A site built mostly from β-strands poses a problem of fit: greasy side chains, charged groups and backbone atoms lie side by side, and a binder has to repay the cost of stripping water from whichever polar groups it covers. Here that site belonged to a DUF3850 domain-containing protein from Providencia, and the binder was a nanobody. Every structure and binding effect described below was predicted by computation, not measured.

Target sequence: MGDIHELKCLAEHFNAALNEGKKAEFRRNDRDFKVGDVMVLSKVIERQSSLLPSNERFFSGYEKTGRKLICLILNVTKVNDVYIELNSLPEFVMISFRIVYVEDNYDT

Starting nanobody: QVQLVESGGGLVQPGGSLRLSCAASGFRSKIIITGWYRQAPGKQRELVARFASNGETFYADSVKGRFTISGDNAKNTVYLQMNSLKPEDTAVYYCNALFDPGGSSFKIIFYWGQGTQVTVSS

Residues are numbered sequentially along each chain, not by an antibody scheme. Each round mutated the current lead, initially the starting nanobody, and was judged against it.

Round 1 made E56V in CDR2, where the glutamate had formed a salt bridge with target R98. Predicted affinity rose, and the variant became the current lead. The valine still lay against R98 and also reached target L72, while binder N54 gained a hydrogen bond to the backbone of target I99. Nonpolar contact was probably worth more here than an ion pair competing with water.

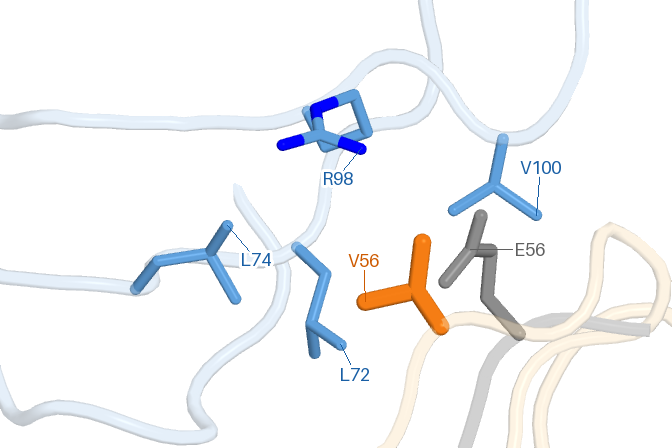
E56V beside target L72, L74, R98 and V100, with the old side chain gray, the new one orange and target residues blue. The close-ups each come from a single predicted structure, whose polar contacts are dashed; the text counts only contacts that most of the models share.

Round 2 combined R28I+I32L+G102H. Of the three old residues, only I32 in CDR1 had a steady partner, target Y101. The variant ranked better, and all three mutations were carried forward. Binder L32 kept that partner, I28 found none, and H102 in CDR3 grazed target Y101, E103 and D104. These small differences did not reveal which mutation helped.

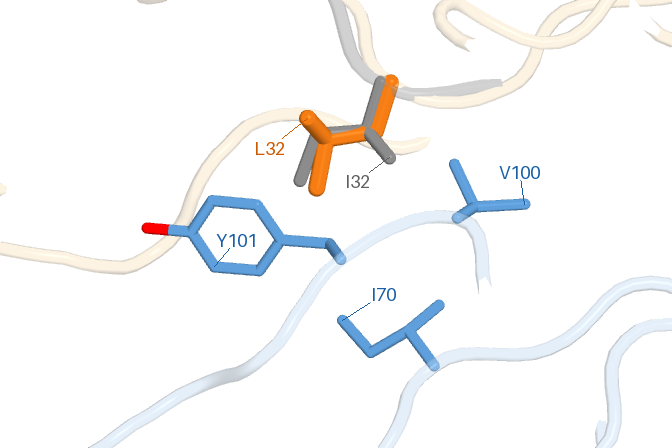
I32L with target I70, V100 and Y101.

Round 3 tried A52P+N54Y+F58I in CDR2. A52 and N54 had rested on target V100, N54 had bonded to the target backbone, and F58 had covered target V35 and G36. Predicted affinity fell sharply. The variant could not be placed reliably on the target; proline and tyrosine may have disrupted a closely fitted loop, though neither was tested alone.

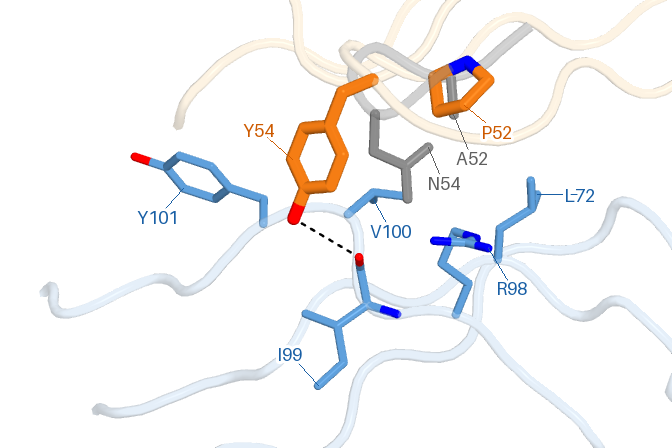
A52P+N54Y near target R98, I99, V100 and Y101.

Round 4 made I108V in CDR3, where the isoleucine had lightly brushed target I4, V40, K68 and I70. This ranked far worse. Valine brushed only I4 and V40, the nanobody shifted, and its Y37 and F110 lost their contacts with target D3. One methyl group apparently helped seat the whole binder.

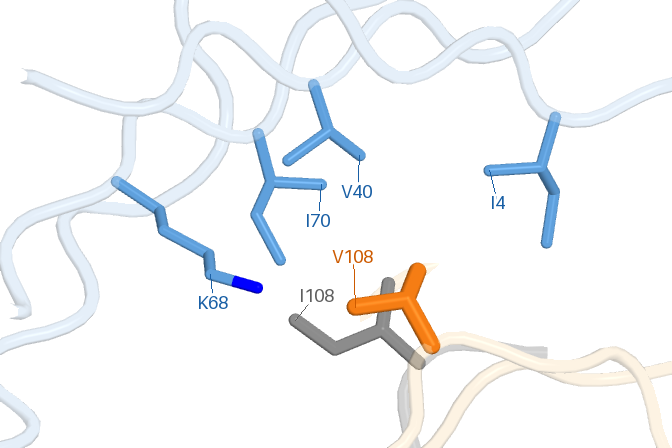
I108V among target I4, V40, K68 and I70.

Round 5 introduced L32V+I33T+S53I. In CDR1, L32 had leaned on target Y101 and I33 on target V38 and V100, while S53 in CDR2 had just reached V100. The set was expected to reduce affinity greatly. In a shifted complex, V32 met target I70 and Y101, but T33 only skimmed its former partners and I53 added little. Putting polar threonine against two valines was a plausible contributor.

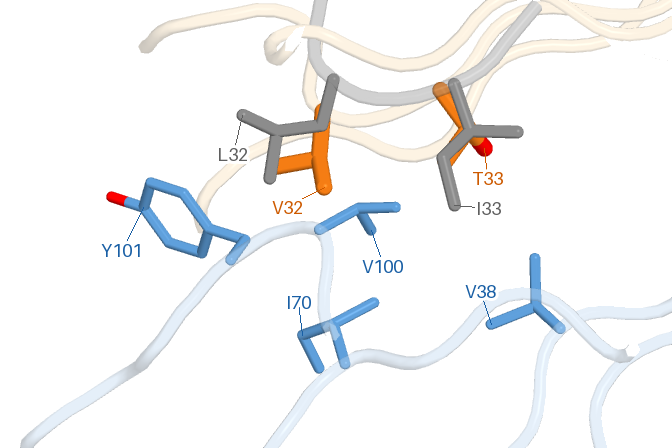
L32V+I33T facing target V38, I70, V100 and Y101.

Round 6 tested F58L, replacing the CDR2 ring that lay over target V35 and G36. Predicted affinity increased, making this the current lead. Leucine kept V35 and exchanged G36 for target L72 and L74, suggesting that its branched shape suited this aliphatic patch better than a flat ring. Binder P101 also settled against target I70 and Y101, although framework Y37 lost its hydrogen bond to target D3 and framework L47 left G36.

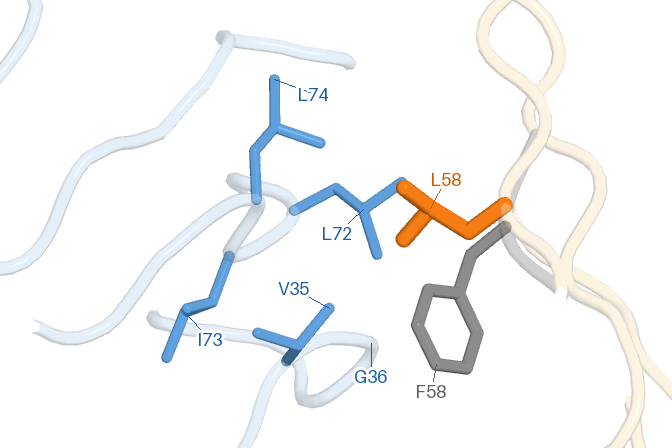
F58L with target V35, G36, L72 and L74.

Round 7 applied I108V to the new lead, in which the isoleucine sat against target I70. The mutation was predicted to diminish binding severely. No dependable binding geometry emerged, which again suggested a need for the reach of isoleucine.

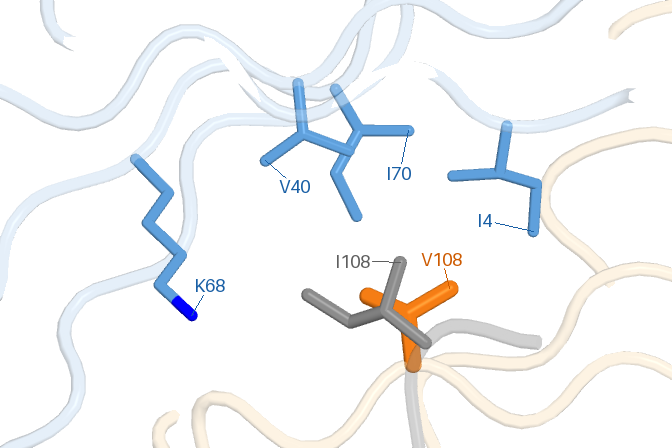
I108V, overlaid on the earlier design's pose, near target I4, V40, K68 and I70.

Round 8 made F99I+I108V+I109Q in CDR3. F99 had lacked a steady partner, I108 had contacted target I70, and I109 had grazed target I4. The variant ranked worse. Position 99 stayed out of contact, V108 and Q109 only brushed I4, and contacts rearranged elsewhere, with binder V56 and L58 both leaving target L72. I108V was the likeliest cause, though the contacts did not explain why it cost less in this company.

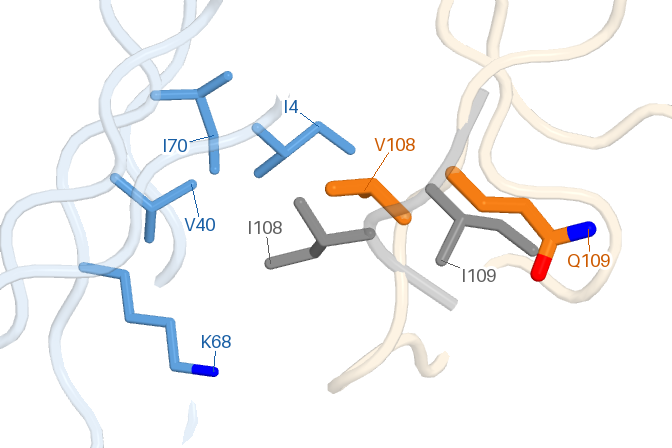
I108V+I109Q beside target I4, V40, K68 and I70.

Round 9 brought I33F+G103N+F110Y. I33 had touched target V38 and V100, F110 in CDR3 had touched target I4 and V38, and G103 had made no lasting contact. Predicted affinity decreased steeply. Yet F33 added target I70 and L72, Y110 kept both partners, and N103 grazed target N105. Crowding at position 33 or a partly buried hydroxyl at 110 might have been responsible, since touching more residues need not mean fitting better.

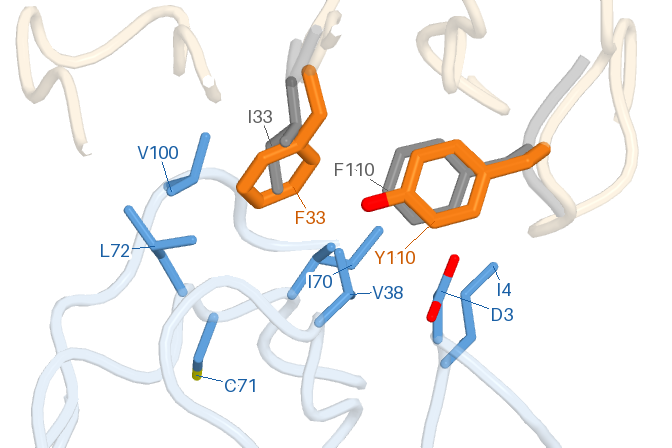
I33F+F110Y with target I4, V38, I70, L72 and V100.

Round 10 tested L98V, at a CDR3 leucine resting on target V38 and I70. It ranked far worse, and the nanobody's placement became uncertain. Valine is also hydrophobic, but it is shorter and branches nearer the backbone, so it probably could not fill the same space.

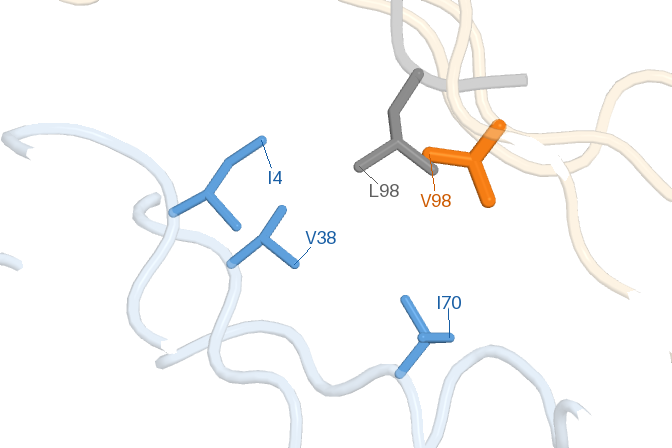
L98V next to target I4, V38 and I70.

Round 11 combined G103E+I109L+F110V. G103 had been free of steady contact, I109 had skimmed target I4, and F110 had covered target I4 and V38. A large fall in predicted affinity followed. With no trustworthy complex to inspect, loss of the ring at position 110 was only a suspect, as was the added negative charge.

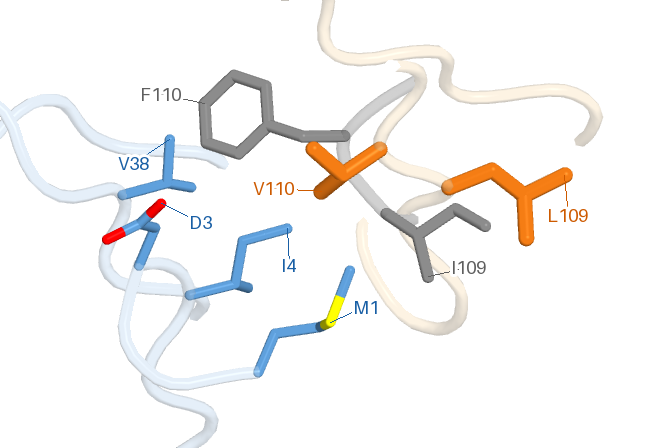
I109L+F110V, overlaid on the earlier design's pose, with target M1, D3, I4 and V38.

Round 12 tried L32P+R50T+L98V. L32 had met target Y101, and L98 target V38 and I70; R50 in CDR2 had lain along target L72 and hydrogen-bonded to the backbone of target G36. The combination was predicted to diminish binding greatly. P32 touched I70 and Y101, but T50 kept only L72, V98 made just glancing contacts, and binder D100 lost its hold on Y101. L98V had been damaging alone, so the separate cost of the other two remained unknown.

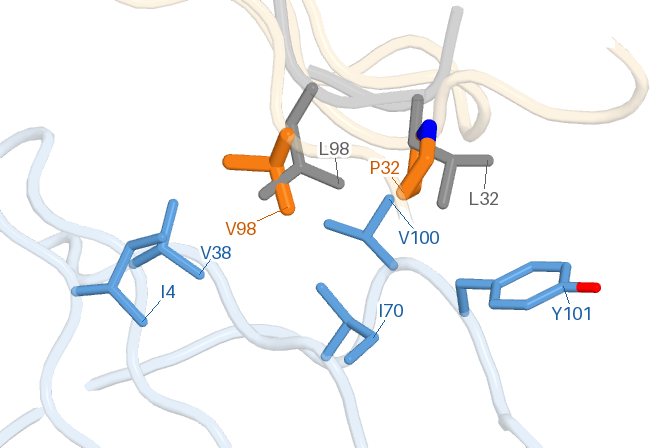
L32P+L98V among target I4, V38, I70, V100 and Y101.

Round 13 made L32G+I33R+F110W, at residues that had together covered target I4, V38, V100 and Y101. Predicted affinity fell a long way, and no convincing arrangement of the complex was found. Removing a side chain, placing a charge against valines and enlarging a ring could each have spoiled this nonpolar fit.

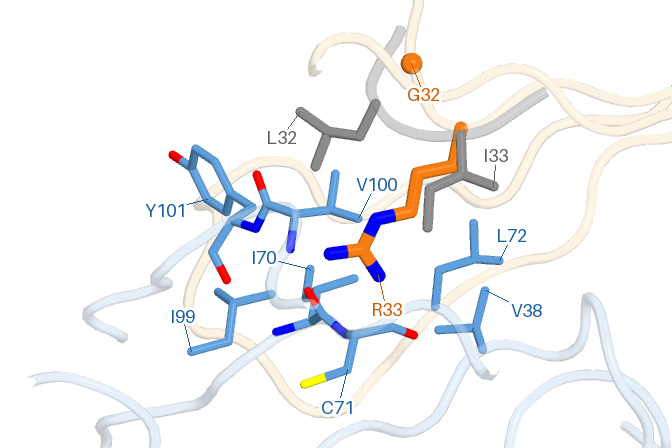
L32G+I33R, overlaid on the earlier design's pose, near target V38, I70, V100 and Y101.

Round 14 tested S105G, at a CDR3 serine with no steady target contact. The variant ranked far worse. Glycine made no contact either, but binder P101 came away from target I70. Direct contacts explained little; glycine may have made the loop too flexible to hold its neighbors in place.

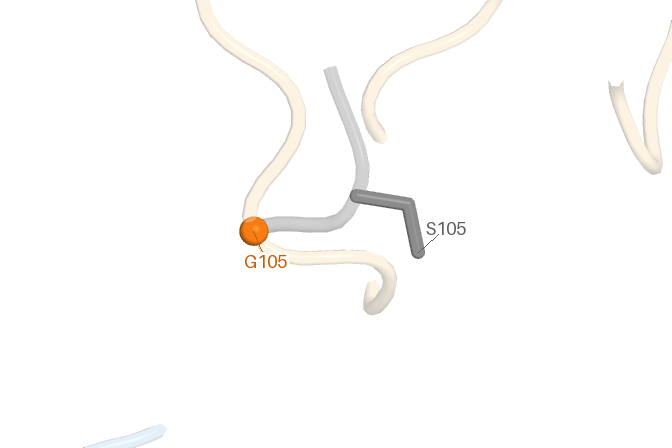
S105G, with the old binder overlaid on the new pose and no target residue near enough to draw.

Round 15 isolated I109Q, where the isoleucine had only just reached target I4. Predicted affinity was essentially unchanged, and the current lead was retained. Glutamine grazed I4 in the same way, although binder P101 lost target I70 and Y101. This marginal position seemed to tolerate a polar group, and the result cautioned against blaming round 14 on the P101 contact alone.

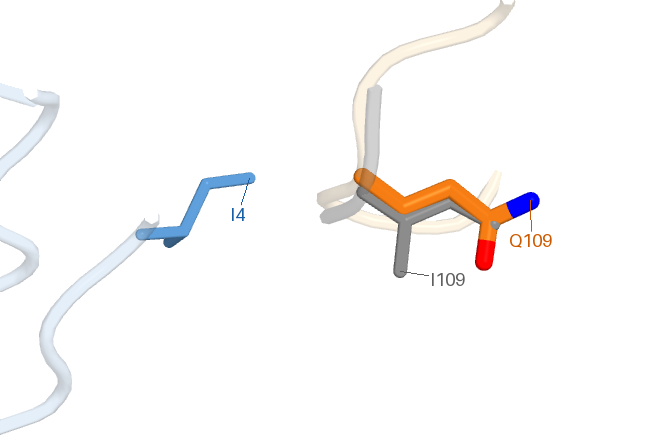
I109Q beside target I4.

Round 16 made T34M, at a CDR1 threonine without a stable partner on the target. Predicted affinity decreased. Methionine found no partner either, and binder I108 even gained target V40, so the contacts did not account for the result.

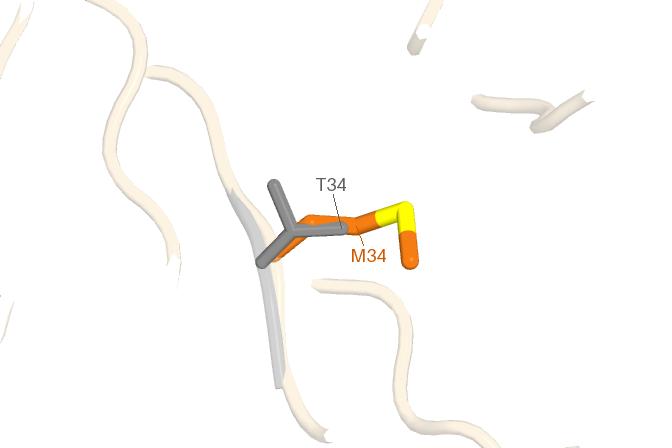
T34M, with no target residue close enough to show.

The best design overall was the lead from round 6, which carried R28I+I32L+E56V+F58L+G102H. It ranked far better than the starting nanobody, and its interface was predicted with confidence.

Final nanobody: QVQLVESGGGLVQPGGSLRLSCAASGFISKILITGWYRQAPGKQRELVARFASNGVTLYADSVKGRFTISGDNAKNTVYLQMNSLKPEDTAVYYCNALFDPHGSSFKIIFYWGQGTQVTVSS

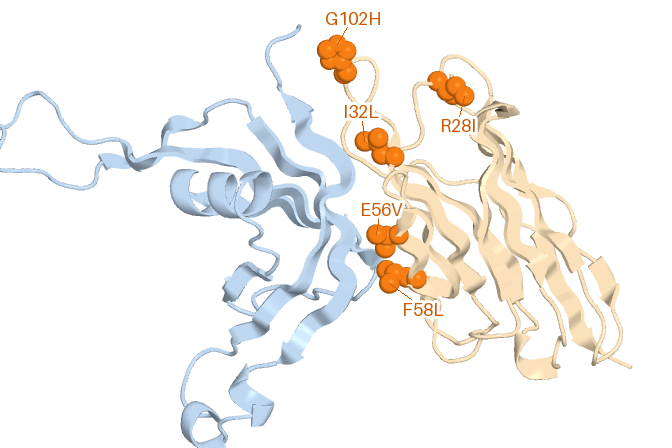
The whole final complex, with the target pale blue, the binder pale orange and side chains that differ from the start as orange spheres.

For this target, the predictions favored closely sized hydrophobic side chains across the strands. In CDR2, binder V56 and L58 covered the patch formed by target V35, L72 and L74, outranking glutamate and phenylalanine respectively. In CDR3, binder L98 and I108 both met target I70, and neither tolerated shortening to valine. Binder I33 on target V38 and V100, F110 on target I4 and V38, and L32 on target Y101 completed the main nonpolar surface, although the evidence for them came only from combined mutations.

Around that surface, the favored design kept hydrogen bonds from binder R50 and N54 to the target backbone, and from binder D100 to target Y101. The predictions argued against combinations that put polar, charged or bulky residues at binder position 33 or replaced F110. They also disfavored glycine at binder position 105 and methionine at 34, even though neither position steadily touched the target.